Binding a bacterial methyltransferase domain with a minibinder

This site on a bacterial methyltransferase domain-containing protein mixes exposed hydrocarbon with acidic and basic side chains. A binder has to cover the greasy patches without burying a charge that has no partner.

Target sequence: MCTGDVRDYYDTRAPEYDEWYLGLGKFAQRVRPGWDEDLQALEHAIAALPPAKTLDLACGTGYLTRHLRGAITGLDQSERMLAIAAGRIAEARARFVQGDALAAPFPDGSFERVFSGHFYGHLDPAQRARFVAQARRLAPELVVVDSAVRADHDREECQQRVLNDRSSFRVYKRFFDAHELAEELGGGTVLHEGPWFVMAAS

Starting design, 79 residues: MLTNNQKERIIMKEFKKEAEKKIKSFDDLVKIVKKLLKEGKIPKPTKDVFSLMAAVAKILFGKIEFDPDDPEYKEIVKD

Here is the predicted structure of the unmutated complex.
């Protein structure tokens, strides 16, 4: 069964979450050819987005959020993730709100852009439909970053994740072809297509 | 020359080693970073990377009262 308390997982993972991006901790021993180059290219693609009033749904530690230009509101269920994001990104640039990324507490049309990184791939089909519908209600532009499908794993997995404190969680993860992601968002545009990361907008 | 991601990786790797001794104040964090800089083990952190270290330390070890106006802090970070 690939379910669990997602909030507990991310609260526990928060102080080690960026080790995934940085290749530290348990990720230091993984062979990830081209990871740094692809991450840098992804970060450049995010920074190339025109400045906009952006809602970052499930913003996590703000690792990708920090590259957005314009005013930022970050939403996440994990107070620990938000504490890290607030430490990373200057208060003049961003505010952070605790809440459910699938039930964001904002009026229709409140933002120019919805952005979300590495969240969409953890959703089941009904949740993905709800995510897209909510994003369109909140803003005219939706941008999603997620993990690229690769030959060395299934397109969908139930992953066992063991954290530094030895706690264990089962986490659903889907990987994406960039063009399939763009179609799911509403027939938009591929903004980044790398070996590890994909980014699409609608 | 090191990219920003490579610099952050080096800093966070060395910080994790030093954090074994528990960090209970902003002054403790500043001292750790000064030591690592003096030993040549890390490049000078940006304000964002330092704030990341502070946030992680607060979660792991308790309340850290961040003082952005501390002159020793200002000497050890870059814009």
């Amino acid at each position: 069964m690939c379910t669990g308390d997602v909030r507990d997982y991310y609260d526990t993972r928060a102080p080690e979450y960026d080790e995934w991006y940085l290749g530290l901790g348990k990720f230091a021993q993984r062979v990830r050819p081209g990871w740094d180059e692809d991450l840098q290219a992804l970060e450049h693609a995010i920074a190339a987005l025109p400045p906009a009033k952006t809602l970052d749904l499930a913003c996590g530690t703000g690792y990708l959020t920090r590259h957005l230009r314009g005013a930022i509101t970050g939403l996440d269920q994990s107070e620990r993730m938000l504490a890290i994001a607030a430490g990373r990104i200057a208060e003049a640039r961003a505010r952070f709100v605790q809440g459910d990324a699938l039930a964001a507490p904002f009026p229709d049309g409140s933002f120019e852009r919805v952005f979300s990184g590495h969240f969409y791939g953890h959703l089941d089909p009904a949740q993905r439909a709800r995510f897209v519908a909510q994003a369109r209600r909140l803003a005219p532009e939706l941008v999603v970053v997620d993990s690229a499908v690769r030959a060395d794993h299934d397109r969908e997995e139930c992953q066992q994740r063991v954290l530094n404190d030895r706690s264990s969680f089962r986490v659903y993860k889907r990987f994406f072809d960039a063009h399939e992601l763009a179609e799911e968002l509403g027939g938009g545009t591929v903004l980044h297509e790398g070996p590890w990361f994909v980014m699409a907008a609608s | 020359m090191l990219t920003n991601n490579q610099k952050e990786r080096i800093i966070m790797k060395e910080f994790k080693k030093e954090a074994e001794k528990k960090i209970k104040s902003f002054d403790d964090l500043v001292k750790i970073v000064k030591k690592l800089l003096k030993e040549g083990k890390i490049p000078k952190p940006t304000k964002d990377v330092f704030s990341l270290m502070a946030a992680v330390a607060k979660i792991l070890f308790g309340k850290i009262e961040f003082d952005p106006d501390d002159p020793e802090y200002k000497e050890i970070v870059k814009d």

The binder's first helix faces target L22, L24 and the charges around them, while its third helix lies along target P15, R80, I84, G87 and R88. All structures and outcomes here come from calculation, with nothing measured in a laboratory. Each candidate is compared with the template, the best design so far, and substitutions are always in the binder.

Q: What comes of S to L at position 51 with A to I at position 55?

A: Predicted affinity falls. In the template, these small third-helix residues rest against target G87 and I84, respectively. The candidate cannot be placed reliably. Crowding is plausible, but neither substitution can be blamed individually.

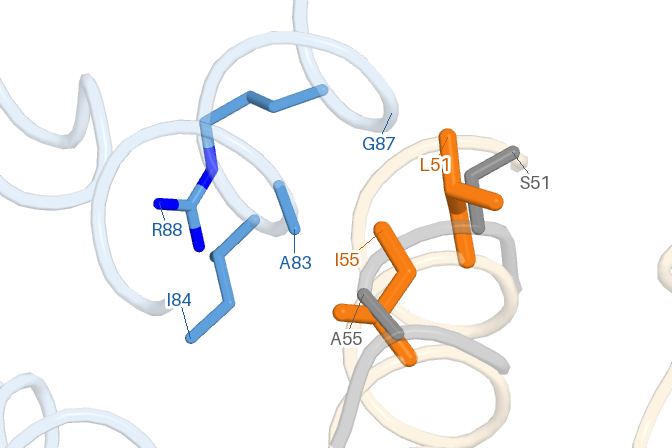
S to L at position 51 and A to I at position 55 near target I84 and G87, with old side chains gray, new ones orange and target residues blue. Each close-up shows one of several predicted models, with close polar atoms joined by dashes; the discussion ignores those that don't recur across predictions.

Q: How does L to F at position 60 fare?

A: It lowers predicted affinity. Binder L60 meets the ring of target P15, while F60 yields no dependable model of the complex. A rigid aromatic group may fit here less easily than leucine.

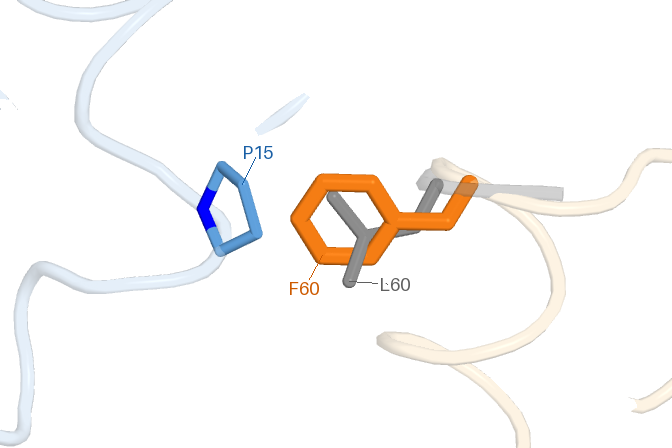
L to F at position 60, beside target P15.

Q: What about K to I at position 13?

A: Predicted affinity drops. Binder K13, on the first helix, lies against target L24, and with isoleucine the binding position becomes uncertain. Lysine's long, flexible stem may reach that leucine better than a short, branched chain.

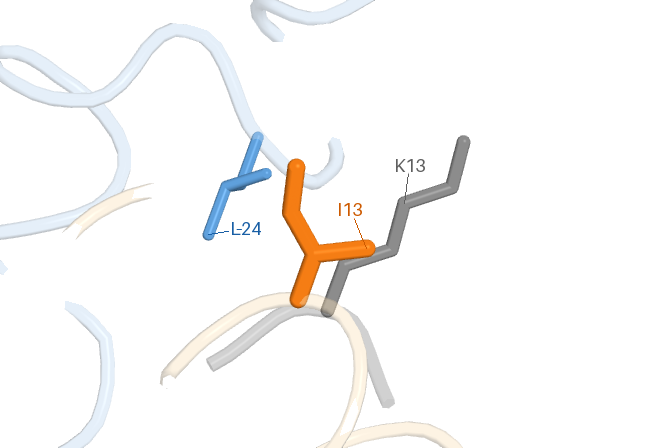
K to I at position 13, beside target L24.

Q: What follows from D to N at position 48, A to H at position 55 and L to F at position 60?

A: Predicted affinity falls sharply. Binder D48 only grazes target G87 and R88, whereas A55 and L60 make nonpolar contacts. No reliable arrangement emerges. F60 is already unfavorable alone, and the shares of the lost charge and the bulkier histidine are unknown.

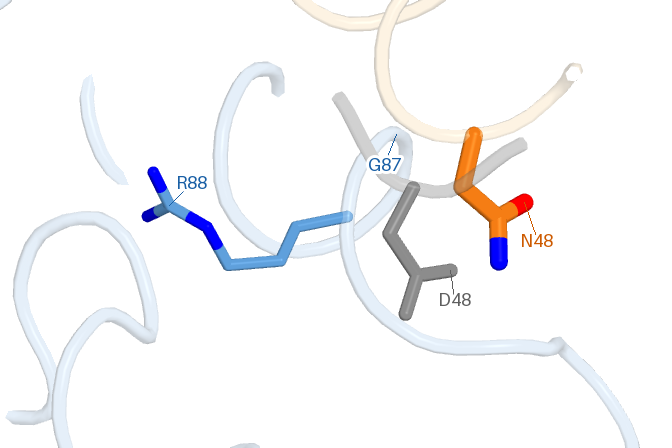
D to N at position 48, near target G87 and R88.

Q: Suppose we combine R to E at position 9, S to L at position 51 and L to I at position 52?

A: The result is a large fall in predicted affinity, with no trustworthy placement. Binder R9 forms a salt bridge with target D36, hydrogen bonds to the L22 backbone and touches L22 and L24. Glutamate would likely repel D36, though altering binder S51, or L52 against target R88, could also contribute.

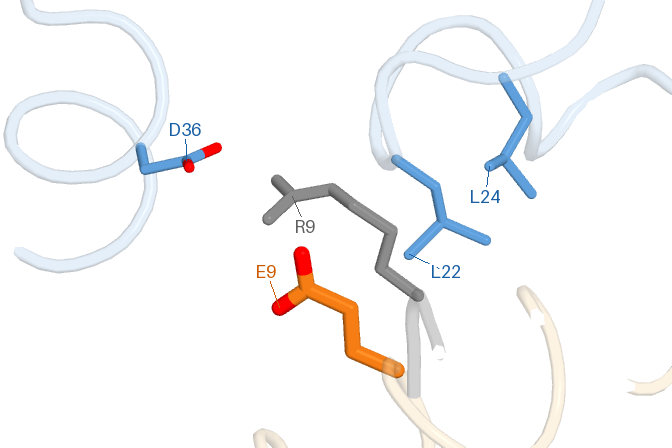
R to E at position 9, near target L22, L24 and D36.

Q: What happens with S to T at position 51, A to I at position 55 and I to Y at position 59?

A: Predicted affinity declines. Binder I59 nestles among target P15, R80 and I84. All three replacements add bulk to one helix face, which may explain why the candidate finds no clear seat.

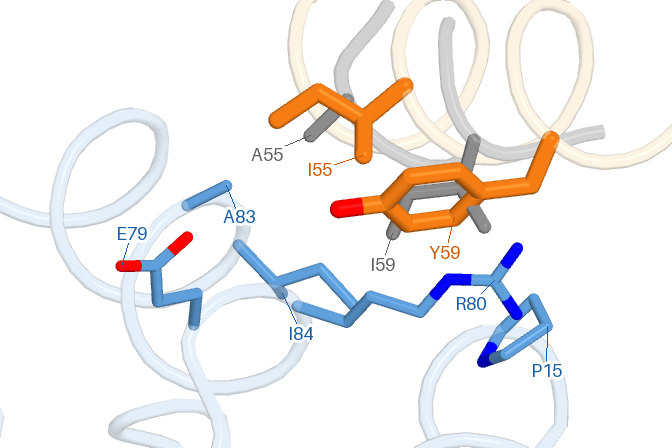
I to Y at position 59 and A to I at position 55, near target P15, R80 and I84.

Q: And R to W at position 9?

A: Predicted affinity plunges, and the modelled complex is unreliable. Tryptophan offers hydrocarbon to target L22 and L24 but cannot form a salt bridge with D36. Like the glutamate candidate, this suggests that arginine's positive, hydrogen-bonding tip matters.

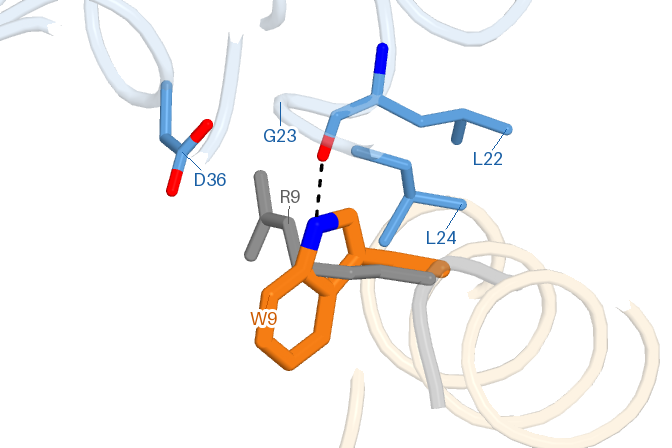
R to W at position 9, near target L22, L24 and D36.

Q: What does A to L at position 55 do?

A: It brings a steep fall in predicted affinity. Alanine's methyl group touches target I84, while leucine leaves the binder without a convincing position. The helices probably approach too closely here for a larger group.

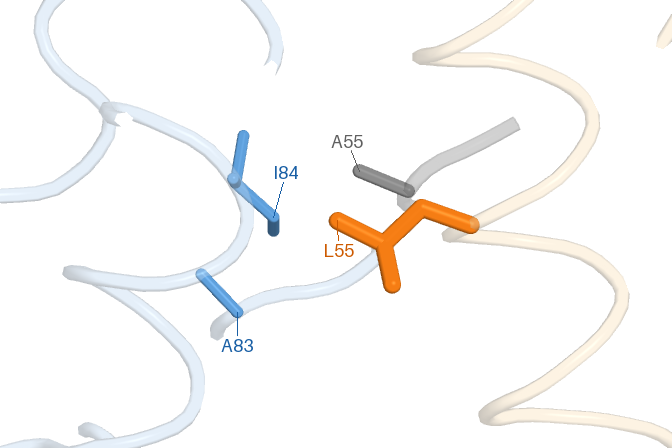
A to L at position 55, beside target A83 and I84.

Q: What is the effect of S to V at position 51?

A: Predicted affinity holds about steady, and the template stays. Valine rests against target G87 as serine does, so the hydroxyl seems dispensable in this design.

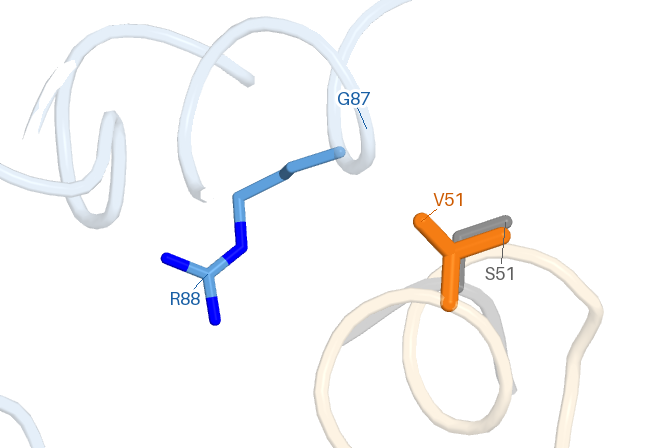
S to V at position 51, beside target G87 and R88.

Q: How do M to V at position 12, K to N at position 16 and I to Y at position 59 fare together?

A: Predicted affinity falls. Binder M12 touches target L22, and binder K16 forms a salt bridge with target E19. Valine shortens the reach, asparagine removes the charge and tyrosine adds bulk. With no dependable structure, their effects cannot be separated.

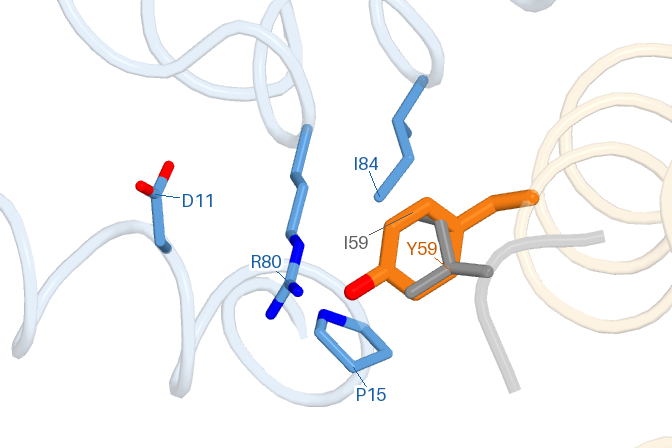
I to Y at position 59, near target P15, R80 and I84.

Q: What results from K to G at position 13 with A to F at position 55?

A: Predicted affinity drops heavily, and the binder's placement is unresolved. Glycine removes the side chain that meets target L24 and tends to loosen helices. Phenylalanine may crowd target I84, as leucine seems to.

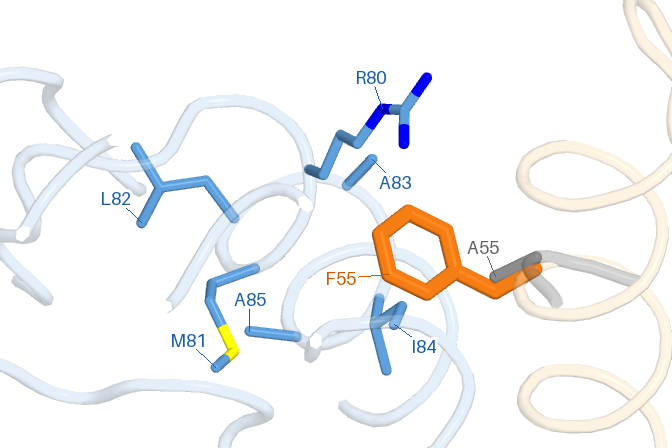
A to F at position 55 near target A83 and I84, with the candidate laid onto the template's pose.

Q: Consider S to V at position 51, A to G at position 55 and I to V at position 59. What happens?

A: Predicted affinity goes down, again without a reliable complex. V51 is neutral alone, so suspicion falls on the other substitutions or their combination. Both remove hydrocarbon facing target I84, and glycine may also weaken the helix.

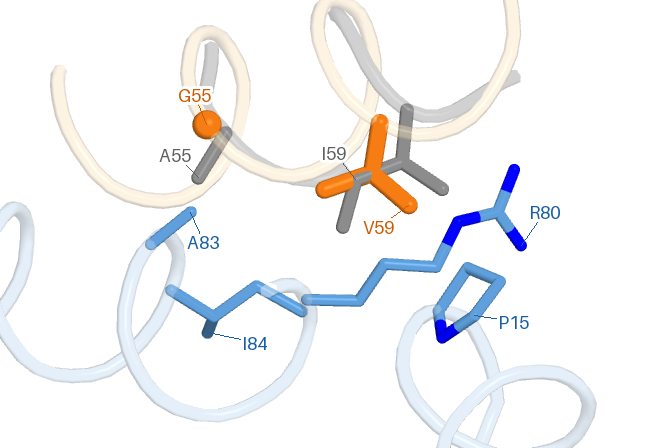
I to V at position 59 and A to G at position 55, near target P15, R80 and I84.

Q: What about K to R at position 13 with I to V at position 59?

A: Predicted affinity rises sharply, and this candidate becomes the template. Binder R13 keeps the contact with target L24. V59 still meets target P15, R80 and I84, and its backbone now hydrogen bonds to R80. Binder S51 and A55 ease away from target G87 and I84, suggesting that the helix settles differently. Neither substitution earns sole credit, though valine is evidently acceptable here.

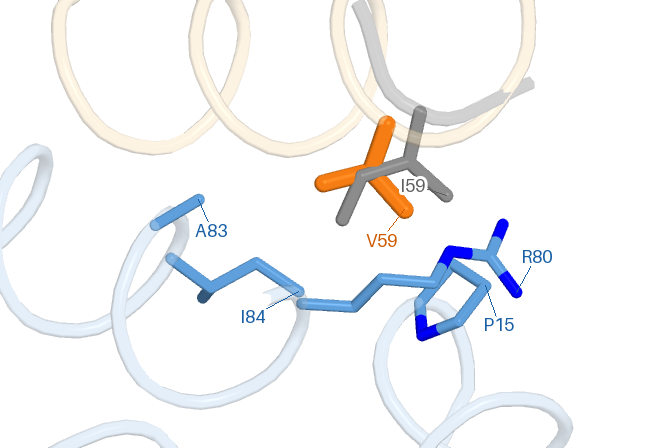
I to V at position 59, among target P15, R80 and I84.

Q: What comes of A to R at position 55?

A: Predicted affinity falls a long way. Binder A55 now only brushes target A83, I84 and G87, yet arginine yields no credible arrangement. The gap is probably still too narrow for a long, charged chain.

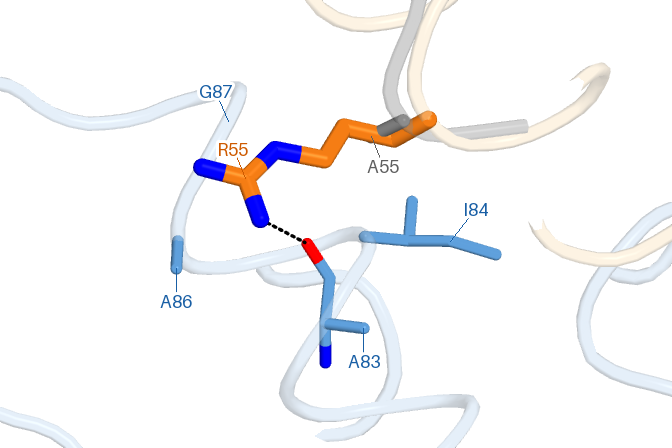
A to R at position 55, near target A83, I84 and G87.

Q: How does V to F at position 59 fare?

A: There is a large drop in predicted affinity. Phenylalanine keeps the same target neighbors but loses the backbone hydrogen bond to R80. Binder L52, V56 and L60 lose contact with target R88, I84 and P15, respectively. Binder R9 gains contact with target L22, and binder D48 touches target R88 and forms a salt bridge with R66. These gains apparently cannot offset a ring levering the helix out of place.

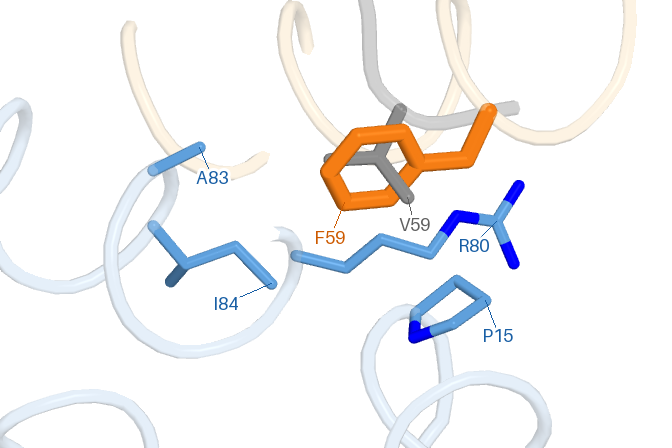
V to F at position 59, among target P15, R80 and I84.

Q: What does D to E at position 48 do?

A: It raises predicted affinity, and the template takes on E48. Both acids only skim target G87 and R88, so the contacts do not explain the gain. Glutamate's longer reach toward positive charge, or its greater helix preference, might help.

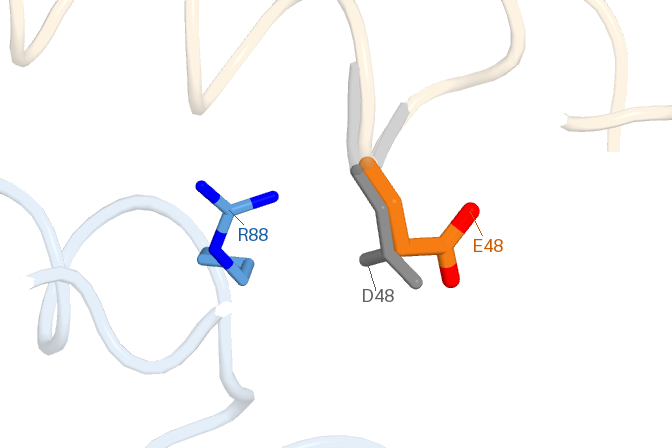
D to E at position 48, near target R88.

Q: What follows from M to Y at position 12, K to E at position 22 and K to N at position 58?

A: Predicted affinity rises, and all three substitutions are kept. Where methionine touches target L22, tyrosine spreads across D18, L22 and L24 and hydrogen bonds to the P15 backbone. Binder positions 22, in a loop, and 58, in the third helix, have no lasting target contact before or after. Y12 is the likeliest contributor, but removing two lysines also changes the overall charge.

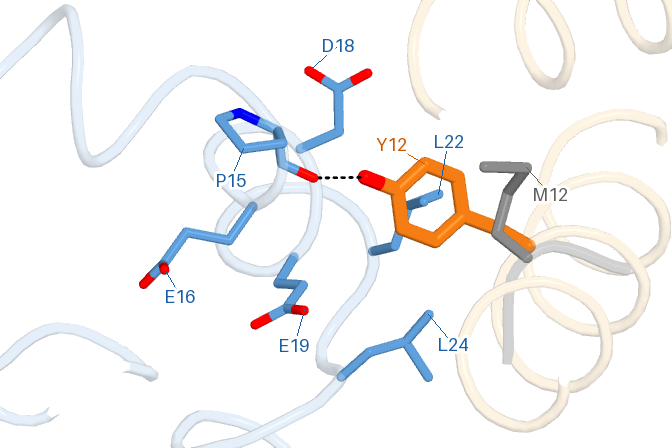
M to Y at position 12, among target P15, D18, L22 and L24.

This last candidate is the best overall, with a confidently modelled interface and much higher predicted affinity than the start. It carries the new residues Y12, R13, E22, E48, N58 and V59.

Final design: MLTNNQKERIIYREFKKEAEKEIKSFDDLVKIVKKLLKEGKIPKPTKEVFSLMAAVANVLFGKIEFDPDDPEYKEIVKD

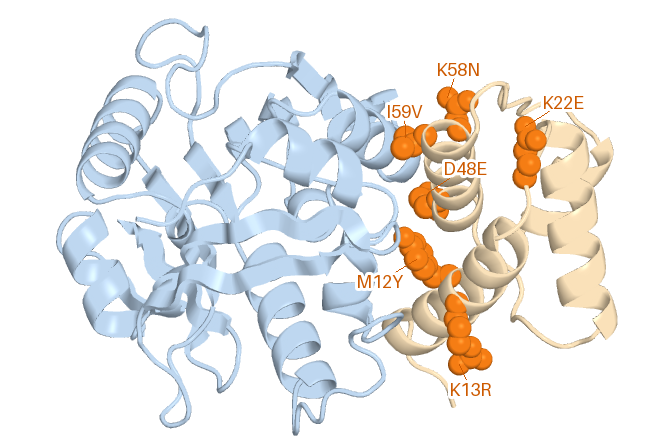
The final complex, with the target pale blue, the binder pale orange and the side chains that differ from the start as orange spheres.

On the binder's first helix, the predictions favor side chains that combine hydrocarbon with a polar tip: R9 toward target D36 and the L22 backbone, Y12 across target L22 and L24, and R13 against L24. Around them, binder N5 hydrogen bonds to target E43, binder E8 pairs with target R66 and R88, and binder K16 pairs with target E19.

On the third helix, they favor compact residues: serine or valine at position 51 beside target G87, alanine at 55, and valine at 59 among target P15, R80 and I84. Binder L52, V56 and L60 complete the contact with target R88, I84 and P15, and glutamate is preferred to aspartate at position 48. The predictions argue against replacing R9, shortening position 13, enlarging position 55 or putting aromatic rings at 59 or 60.